Binder mutations against a DNA-packaging protein from Bacillota

The target is a DNA-packaging protein from Bacillota.

Target sequence: MTEVKDIKNSLRIDHSIDDDMLQSLIETASNYIIQAIDSNAKEGIIEDYKQFDWAVSLLTQHWYLNRQEASSERIPVTVQSMIQQMRGKYYANH

Starting binder sequence: MTEEEMANIINDIFNIINEKFEGREYLSDDEWYALIDEVIEELADQMDEDEAEKIKEKLKELFGLN

Predicted structure:
């Protein structure tokens, strides 16, 4: 499970000023990825793929670093690739 | 190398990949292989050969490469 401390470590943040924002971004990124695959998925199925925590972390970092933009840019290519891998596995088994 | 150090290197690799291919939605398998090799070479002073191989295999697994 991706936590605020994990994002802070990845971005080398040593303060707590943005912890609430980071928590909200983690939750938003998790929901975005699940909805991109299947919004009706049983809880825990998509979250257990090995790509999930990496995709959440990278998407959260992306939105945090670009938080001053009026509109978000397209999601990173690594995140898109990992979503496609999870989507393929998901529909092969469900 | 520790699990934390390995995770930090993998995170840096992902960010380098995303920067190099900003604006792209798709990479072919050959492009993924070349990119992974390029980025690992750029970071070669941070890992030995066994560590680089472990990281490469993890990246292949995450991106569905064989």
């Amino acid at each position: 499970m991706t936590e605020v401390k994990d994002i802070k470590n990845s971005l080398r943040i040593d303060h707590s000023i943005d912890d609430d924002m980071l928590q909200s971004l983690i939750e938003t990124a998790s929901n975005y990825i699940i909805q991109a695959i299947d919004s009706n998925a049983k809880e825990g199925i998509i979250e257990d793929y090995k790509q999930f925590d990496w995709a959440v972390s990278l998407l959260t970092q992306h939105w945090y670093l670009n938080r001053q933009e009026a509109s978000s840019e397209r999601i990173p290519v690594t995140v898109q690739s990992m979503i496609q891998q999870m989507r393929g596995k998901y529909y092969a088994n469900h | 190398m520790t699990e934390e150090e390995m995770a930090n290197i993998i995170n840096d690799i992902f960010n380098i990949i995303n920067e190099k291919f900003e604006g792209r939605e798709y990479l072919s398998d050959d492009e993924w292989y070349a990119l992974i090799d390029e980025v690992i070479e750029e970071l070669a002073d941070q890992m030995d050969e066994d560590e680089a191989e472990k990281i490469k295999e993890k990246l292949k697994e995450l991106f569905g490469l064989n």

All structures and binding outcomes here are computed predictions, and none comes from an assay.

1. The first mutant carries F14->R in helix 1 of the binder, where F14 lies against target W54, L58 and T78. Computed binding goes down sharply, and the mutant cannot be placed reliably on the target. The likely reason is that arginine brings a charge into a largely nonpolar patch, where it would lose its surrounding water with little in return. The starting design remains the template, the design on which the next mutant is built and against which it is judged.

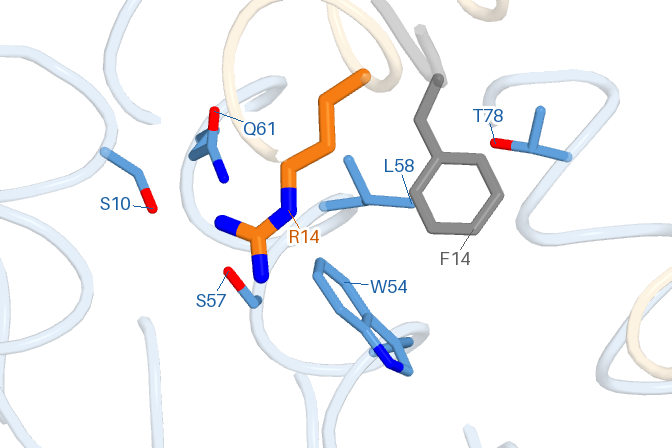
F14->R, overlaid on the starting design's pose near target W54, L58 and T78, with the old side chain gray, the new one orange and target residues blue. Each close-up shows one of several predicted models, with close polar atoms joined by dashes; a bond that most other predictions lack is treated as absent in the text.

2. N15->Q changes a helix 1 residue that hydrogen-bonds to target Q61. The mutation is predicted to improve binding. Q15 bonds to the same partner, so the gain may come from its extra methylene, which could let the amide reach Q61 with better geometry. This mutant becomes the template.

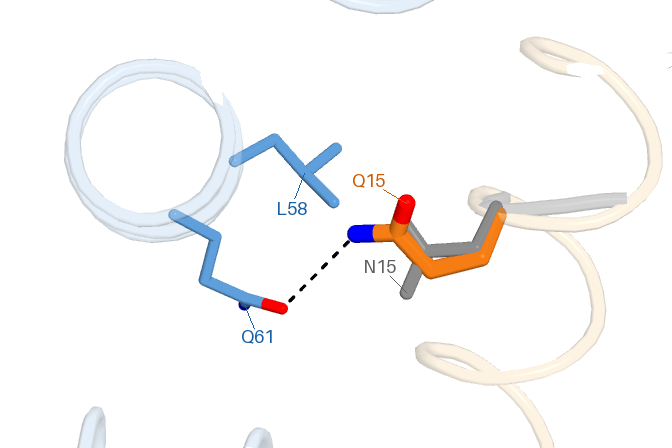
Binder N15->Q beside target L58 and Q61.

3. A7->L, F14->H and F21->M all fall in helix 1. A7 grazes target W54, F21 grazes target V77, and F14 rests on target W54, L58 and T78. The mutant is a far poorer predicted binder. No dependable model of its complex emerges. A polar histidine in the nonpolar patch is a plausible cause, echoing arginine at that position, but the other mutations may share the blame. The template stays.

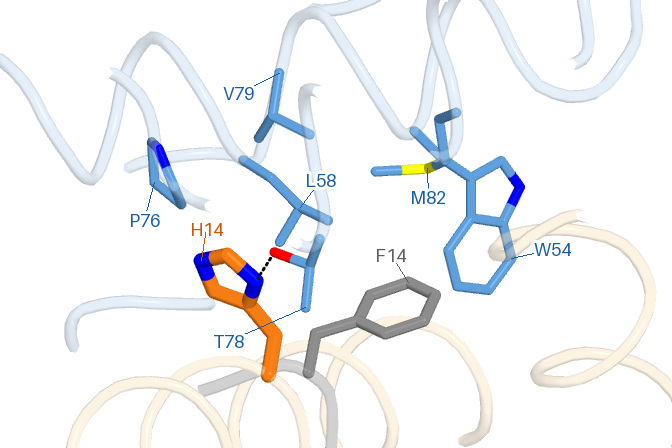
Binder F14->H among target W54, L58, T78 and M82.

4. N8->L in helix 1 is paired with K58->E in helix 3. N8 hydrogen-bonds to target N9, while K58 has no lasting contact with the target. Computed binding goes up. L8 only brushes target N9 and S10, but E58 forms a salt bridge with target K50, and binder E61 gains a backbone hydrogen bond to target Q51. Replacing a positive charge with a negative one near a lysine could explain the gain, although the leucine's share is unknown. Both mutations enter the template.

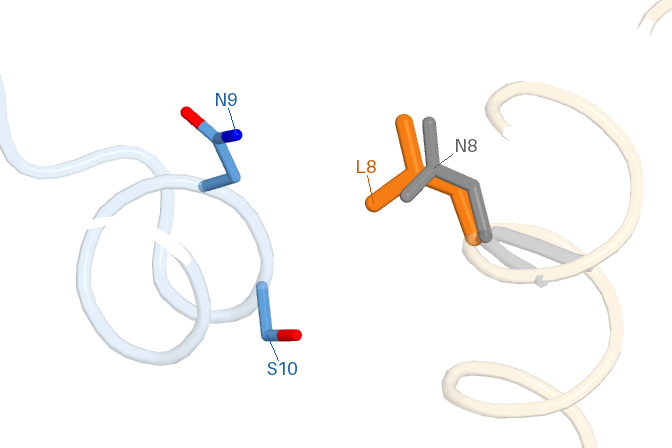
Binder N8->L next to target N9 and S10.

5. This mutant combines I10->W, N18->H and L62->P. In helix 1, I10 touches target W54, while N18 sits against target P76 and T78 and hydrogen-bonds to the T78 side chain and the backbone of V77 and T78. In helix 3, L62 contacts target K50, Q51 and W54, and its backbone bonds to Q51. Predicted binding is greatly reduced, and no trustworthy bound arrangement is found. Any of the mutations could be responsible: tryptophan may be too bulky, histidine may miss the hydrogen bonds, and proline tends to disrupt helices. None is kept.

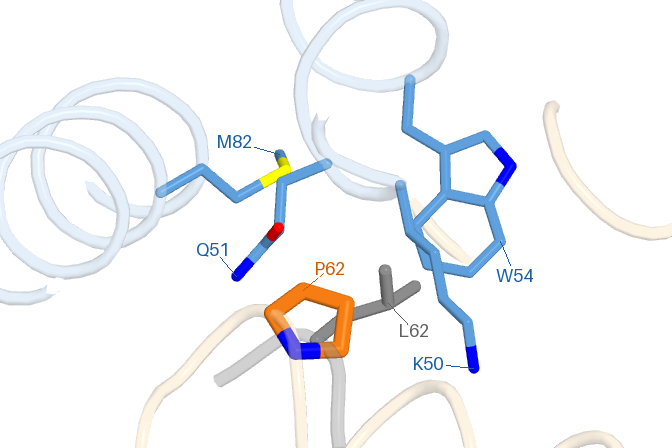
Binder L62->P with target K50, Q51, W54 and M82.

6. L62->A alters only the leucine that meets target K50, Q51 and W54. Predicted binding is essentially unchanged. A62 makes faint contact with target Q51, M82 and Q85, and binder F14 now reaches M82. The leucine side chain thus seems dispensable, which suggests that the previous result owes more to proline itself or to its companion mutations. The template retains L62.

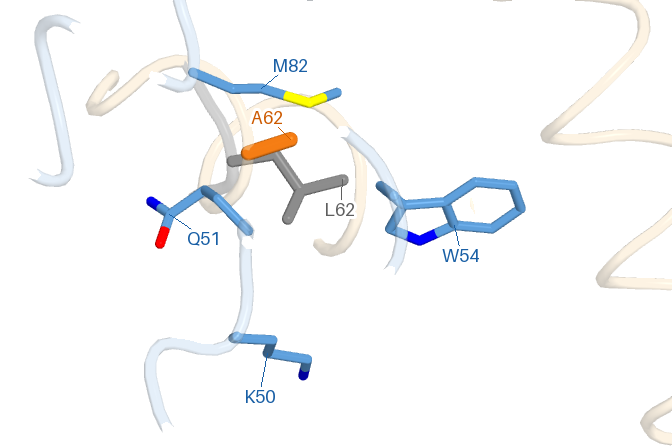
Binder L62->A with target K50, Q51, W54 and M82.

7. F14->L and N18->D come with W32->L in helix 2. F14 covers target W54, L58 and T78, N18 bonds to target V77 and T78, and W32 leans on target V77, T78 and S81. Computed binding stays about level. L14 keeps the ring's partners and adds target M82, D18 preserves the hydrogen bonds, and L32 just reaches S81. Elsewhere, binder E4 bonds to target N9, and contact with M82 passes from binder F63 to L62. Position 14 appears to need nonpolar bulk more than an aromatic ring, and aspartate probably serves at 18 because it shares asparagine's shape. The template does not change.

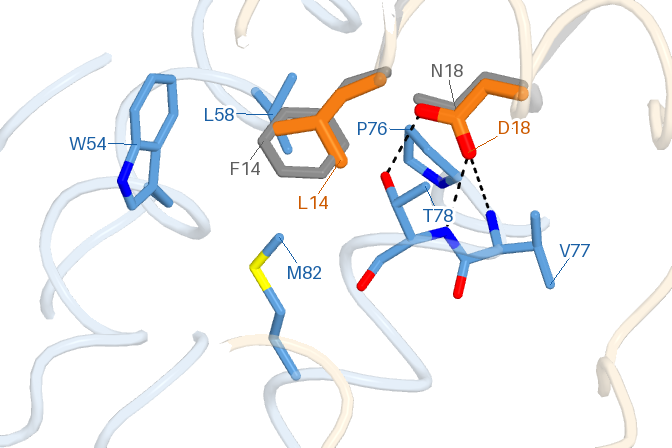
Binder N18->D and F14->L facing target W54, L58, P76, V77, T78 and M82.

8. The mutations here are N11->F, Q15->F and G23->W. N11 and Q15 hydrogen-bond from helix 1 to target Q61, and the backbone of loop residue G23 bonds to target R74. The combination is expected to hurt binding badly. F11 lies against target S10, W54, S57 and L58, and F15 against Q61, while W23 keeps the backbone bond and also rests on R74. The new contacts probably fail to repay the loss of hydrogen bonds to Q61, though no single mutation is isolated. All are dropped.

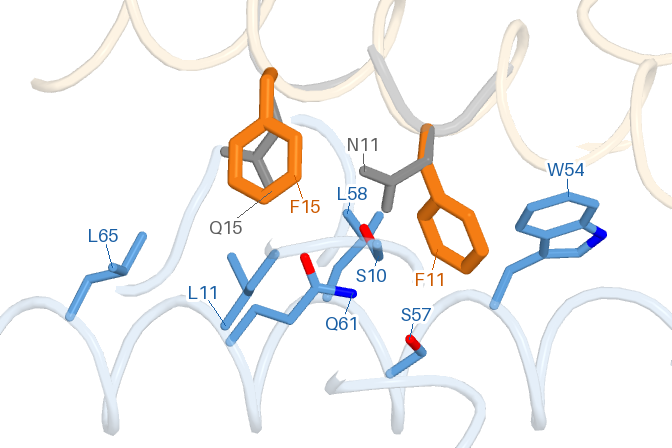
Binder N11->F and Q15->F around target S10, W54, S57, L58 and Q61.

9. E25->V in the loop accompanies F63->G in helix 3. E25 lightly contacts target V77 and Q80, and F63 nestles against target T78, S81 and M82. Computed binding goes down steeply. V25 meets Q80, and G63 offers only a backbone hydrogen bond to target Q85. Binder F14 picks up M82, while binder W32 loses V77. Removing the ring at 63 is the likelier cause, since glycine leaves that surface uncovered and can loosen a helix, but valine may contribute. The template is retained.

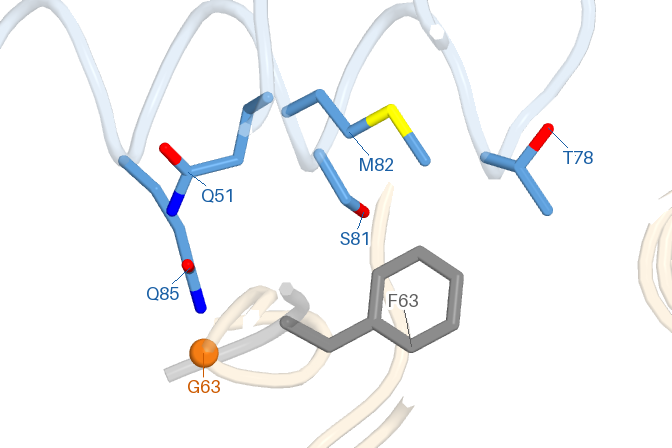
Binder F63->G near target T78, S81, M82 and Q85.

10. E58->Q replaces the helix 3 glutamate that pairs with target K50. Predicted binding is about the same. Q58 loses the salt bridge and finds no stable partner, so the bridge itself seems to be worth little. The gain in mutant 4 may instead reflect the removal of binder K58 or the arrival of L8. The template keeps E58.

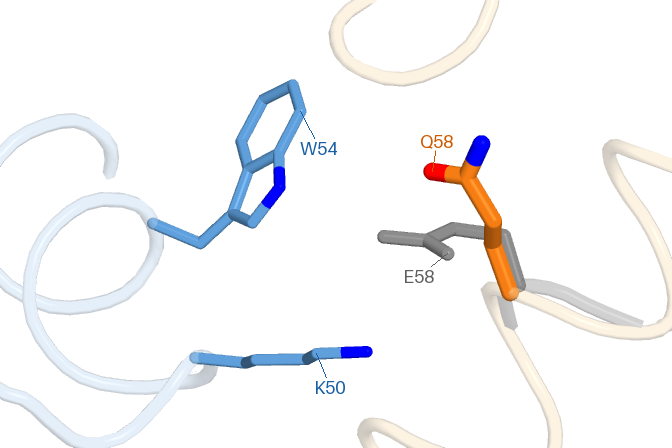
Binder E58->Q beside target K50 and W54.

11. N11->S, N18->Q and G23->Y each change a hydrogen-bonding residue: N11 bonds to target Q61, N18 to target V77 and T78, and the G23 backbone to target R74. Together they are predicted to impair binding severely. All those bonds disappear, leaving S11 bonded to target S10, Q18 against target P76 and Y23 against R74. Serine is probably too short for Q61 and glutamine too long for the site at V77 and T78, but their separate costs are unknown. The mutant is set aside.

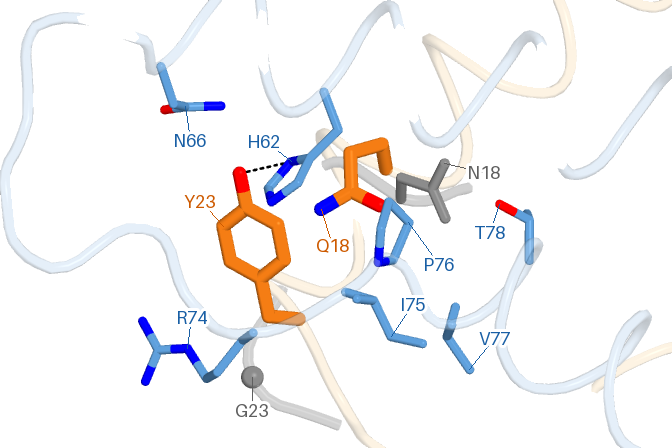
Binder N18->Q and G23->Y along target R74, P76, V77 and T78.

12. E25->Q removes the charge from the loop residue that skims target V77 and Q80. Computed binding hardly moves. Q25 makes the same light contacts, suggesting that a charge here matters little in this template. E25 stays.

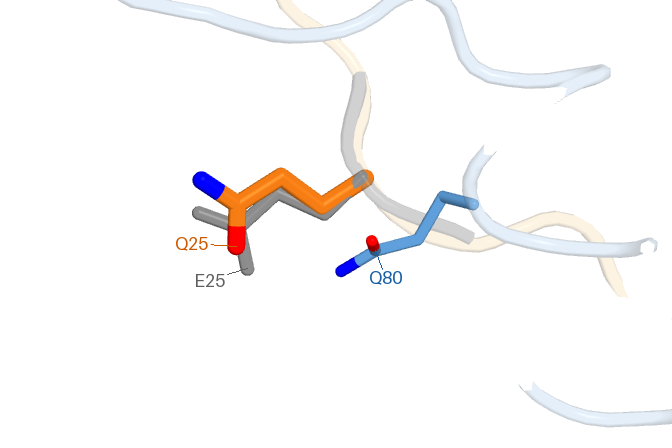
Binder E25->Q next to target Q80.

13. Q15->T, G23->Q and F63->Y are made together. Q15 bonds to target Q61, the G23 backbone bonds to target R74, and F63 covers target T78, S81 and M82. The result is a poorer predicted binder. T15 and Q23 keep only glancing contact with their partners, and binder E61 loses its backbone bond to target Q51. Y63 holds the ring's contacts and adds a backbone bond to target Q85, while binder F14 gains M82. The lost hydrogen bonds look a more likely cause than the tyrosine. The template stands.

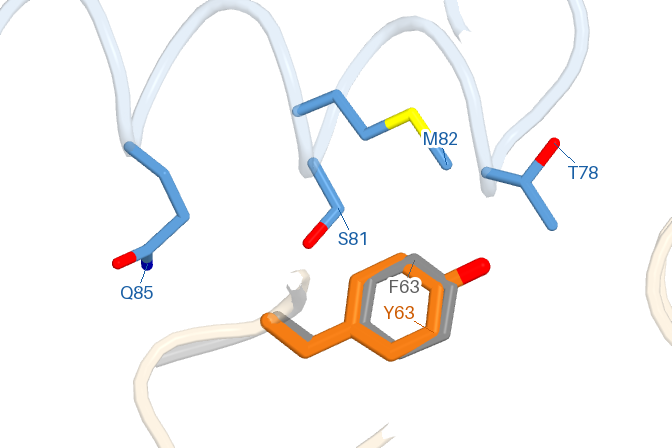
Binder F63->Y against target T78, S81, M82 and Q85.

14. This mutant carries Q15->M, K20->R and W32->L. Q15 bonds to target Q61, K20 in helix 1 has no regular target partner, and W32 contacts target V77, T78 and S81. The set is expected to help binding. M15 merely brushes target L58, Q61 and L65, and neither R20 nor L32 holds a target contact. Binder E4 gains a hydrogen bond to target N9, and target M82 exchanges binder F63 for F14. These contacts do not readily explain the improvement. All three mutations pass into the template.

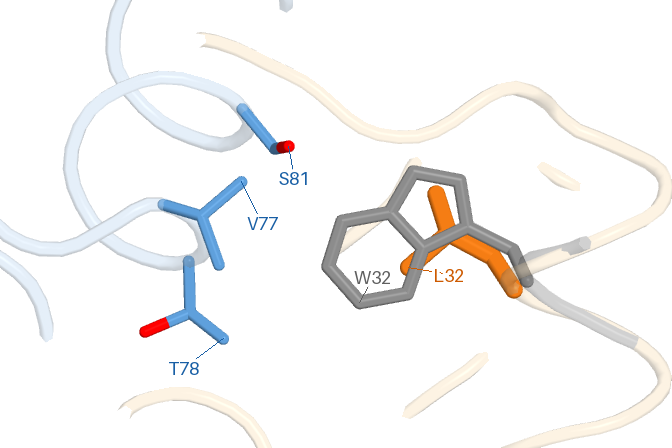
Binder W32->L with target V77, T78 and S81.

15. F14->L and M15->Q are joined by V39->G in helix 2. F14 now touches target W54, L58, T78 and M82, M15 sits loosely by target L58, Q61 and L65, and V39 has no persistent target contact. Predicted binding is improved. L14 keeps the same partners, Q15 restores the bond to Q61 while resting on L58, and binder L62 and F63 both gain M82. The recovered bond and a closer fit around M82 may account for the gain, though an indirect effect of G39 cannot be excluded. This mutant becomes the template.

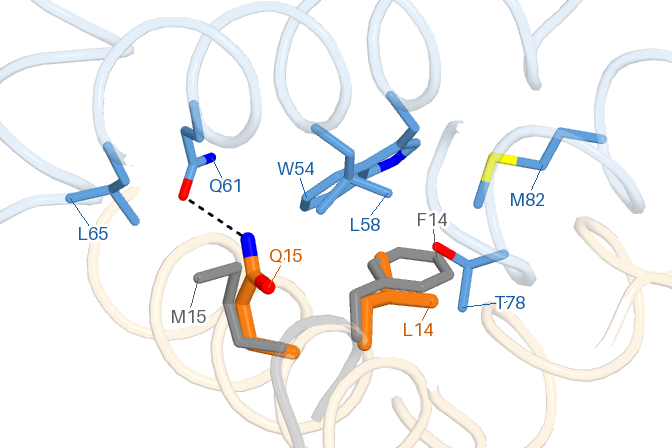
Binder F14->L and M15->Q among target W54, L58, Q61, T78 and M82.

16. E22->H and G23->Q in the loop are combined with F63->N. E22 lies near the similarly charged target E73, and G23 now only grazes target R74. F63 contacts target T78, S81 and M82, with a backbone bond to target Q85. Computed binding goes down. H22 and Q23 touch R74 lightly, N63 has just a hydrogen bond to S81, and binder L62 loses its backbone bond to target Q51. Losing the ring's nonpolar contacts plausibly outweighs any relief of charge repulsion, although Q23 may also carry a cost. These mutations are not kept.

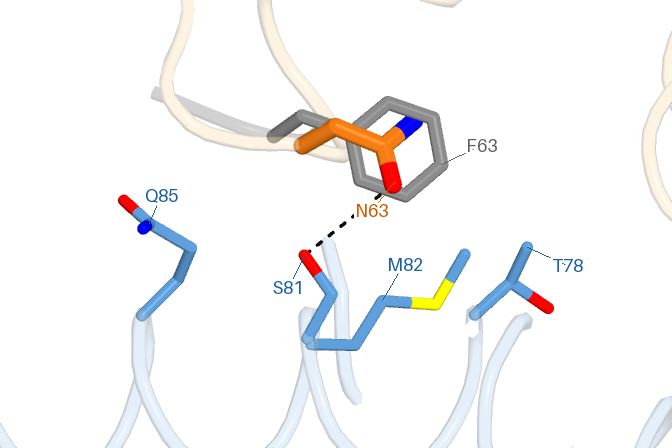
Binder F63->N near target T78, S81, M82 and Q85.

The best design overall is mutant 15, a far better predicted binder than the start. It carries N8->L, F14->L, N15->Q, K20->R, W32->L, V39->G and K58->E.

Final binder sequence: MTEEEMALIINDILQIINERFEGREYLSDDELYALIDEGIEELADQMDEDEAEKIKEELKELFGLN

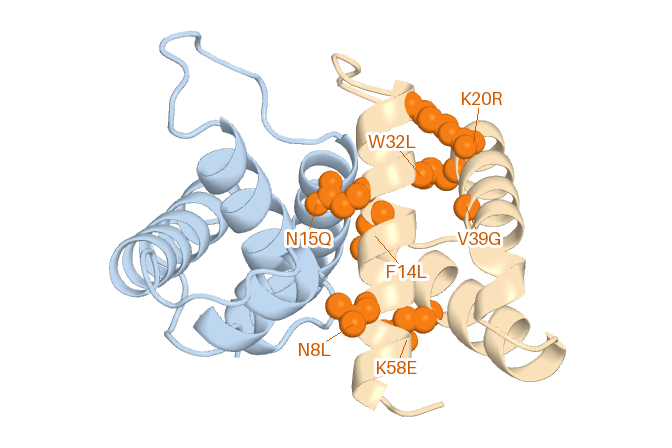
The whole final complex, with the target pale blue, the binder pale orange and side chains that differ from the start as orange spheres.

For this target, the predictions favor a nonpolar center bordered by well-placed hydrogen bonds. Binder position 14 calls for a hydrophobic side chain, leucine or phenylalanine, against target W54, L58, T78 and M82. An aromatic ring at binder position 63 appears to complete this center over target T78, S81 and M82. Beside it, the best design directs the amides of N11 and Q15 toward target Q61, although methionine is also accommodated at 15. Binder position 18 seems to need a short polar group, asparagine or aspartate, that can bond to the backbone of target V77 and T78.

The predictions are more lenient at the edges, where binder L62 can shrink to alanine and E25 or E58 can lose its charge with little effect. Leucine at 8 and glutamate at 58 are favored as a pair, and tryptophan at 32 is unnecessary. The clearest thing to avoid is arginine at 14. On the weaker evidence of combined mutations, the predictions also disfavor histidine at 14, aromatic rings at both 11 and 15, larger side chains at 18, replacement of G23, proline at 62, and glycine or asparagine at 63.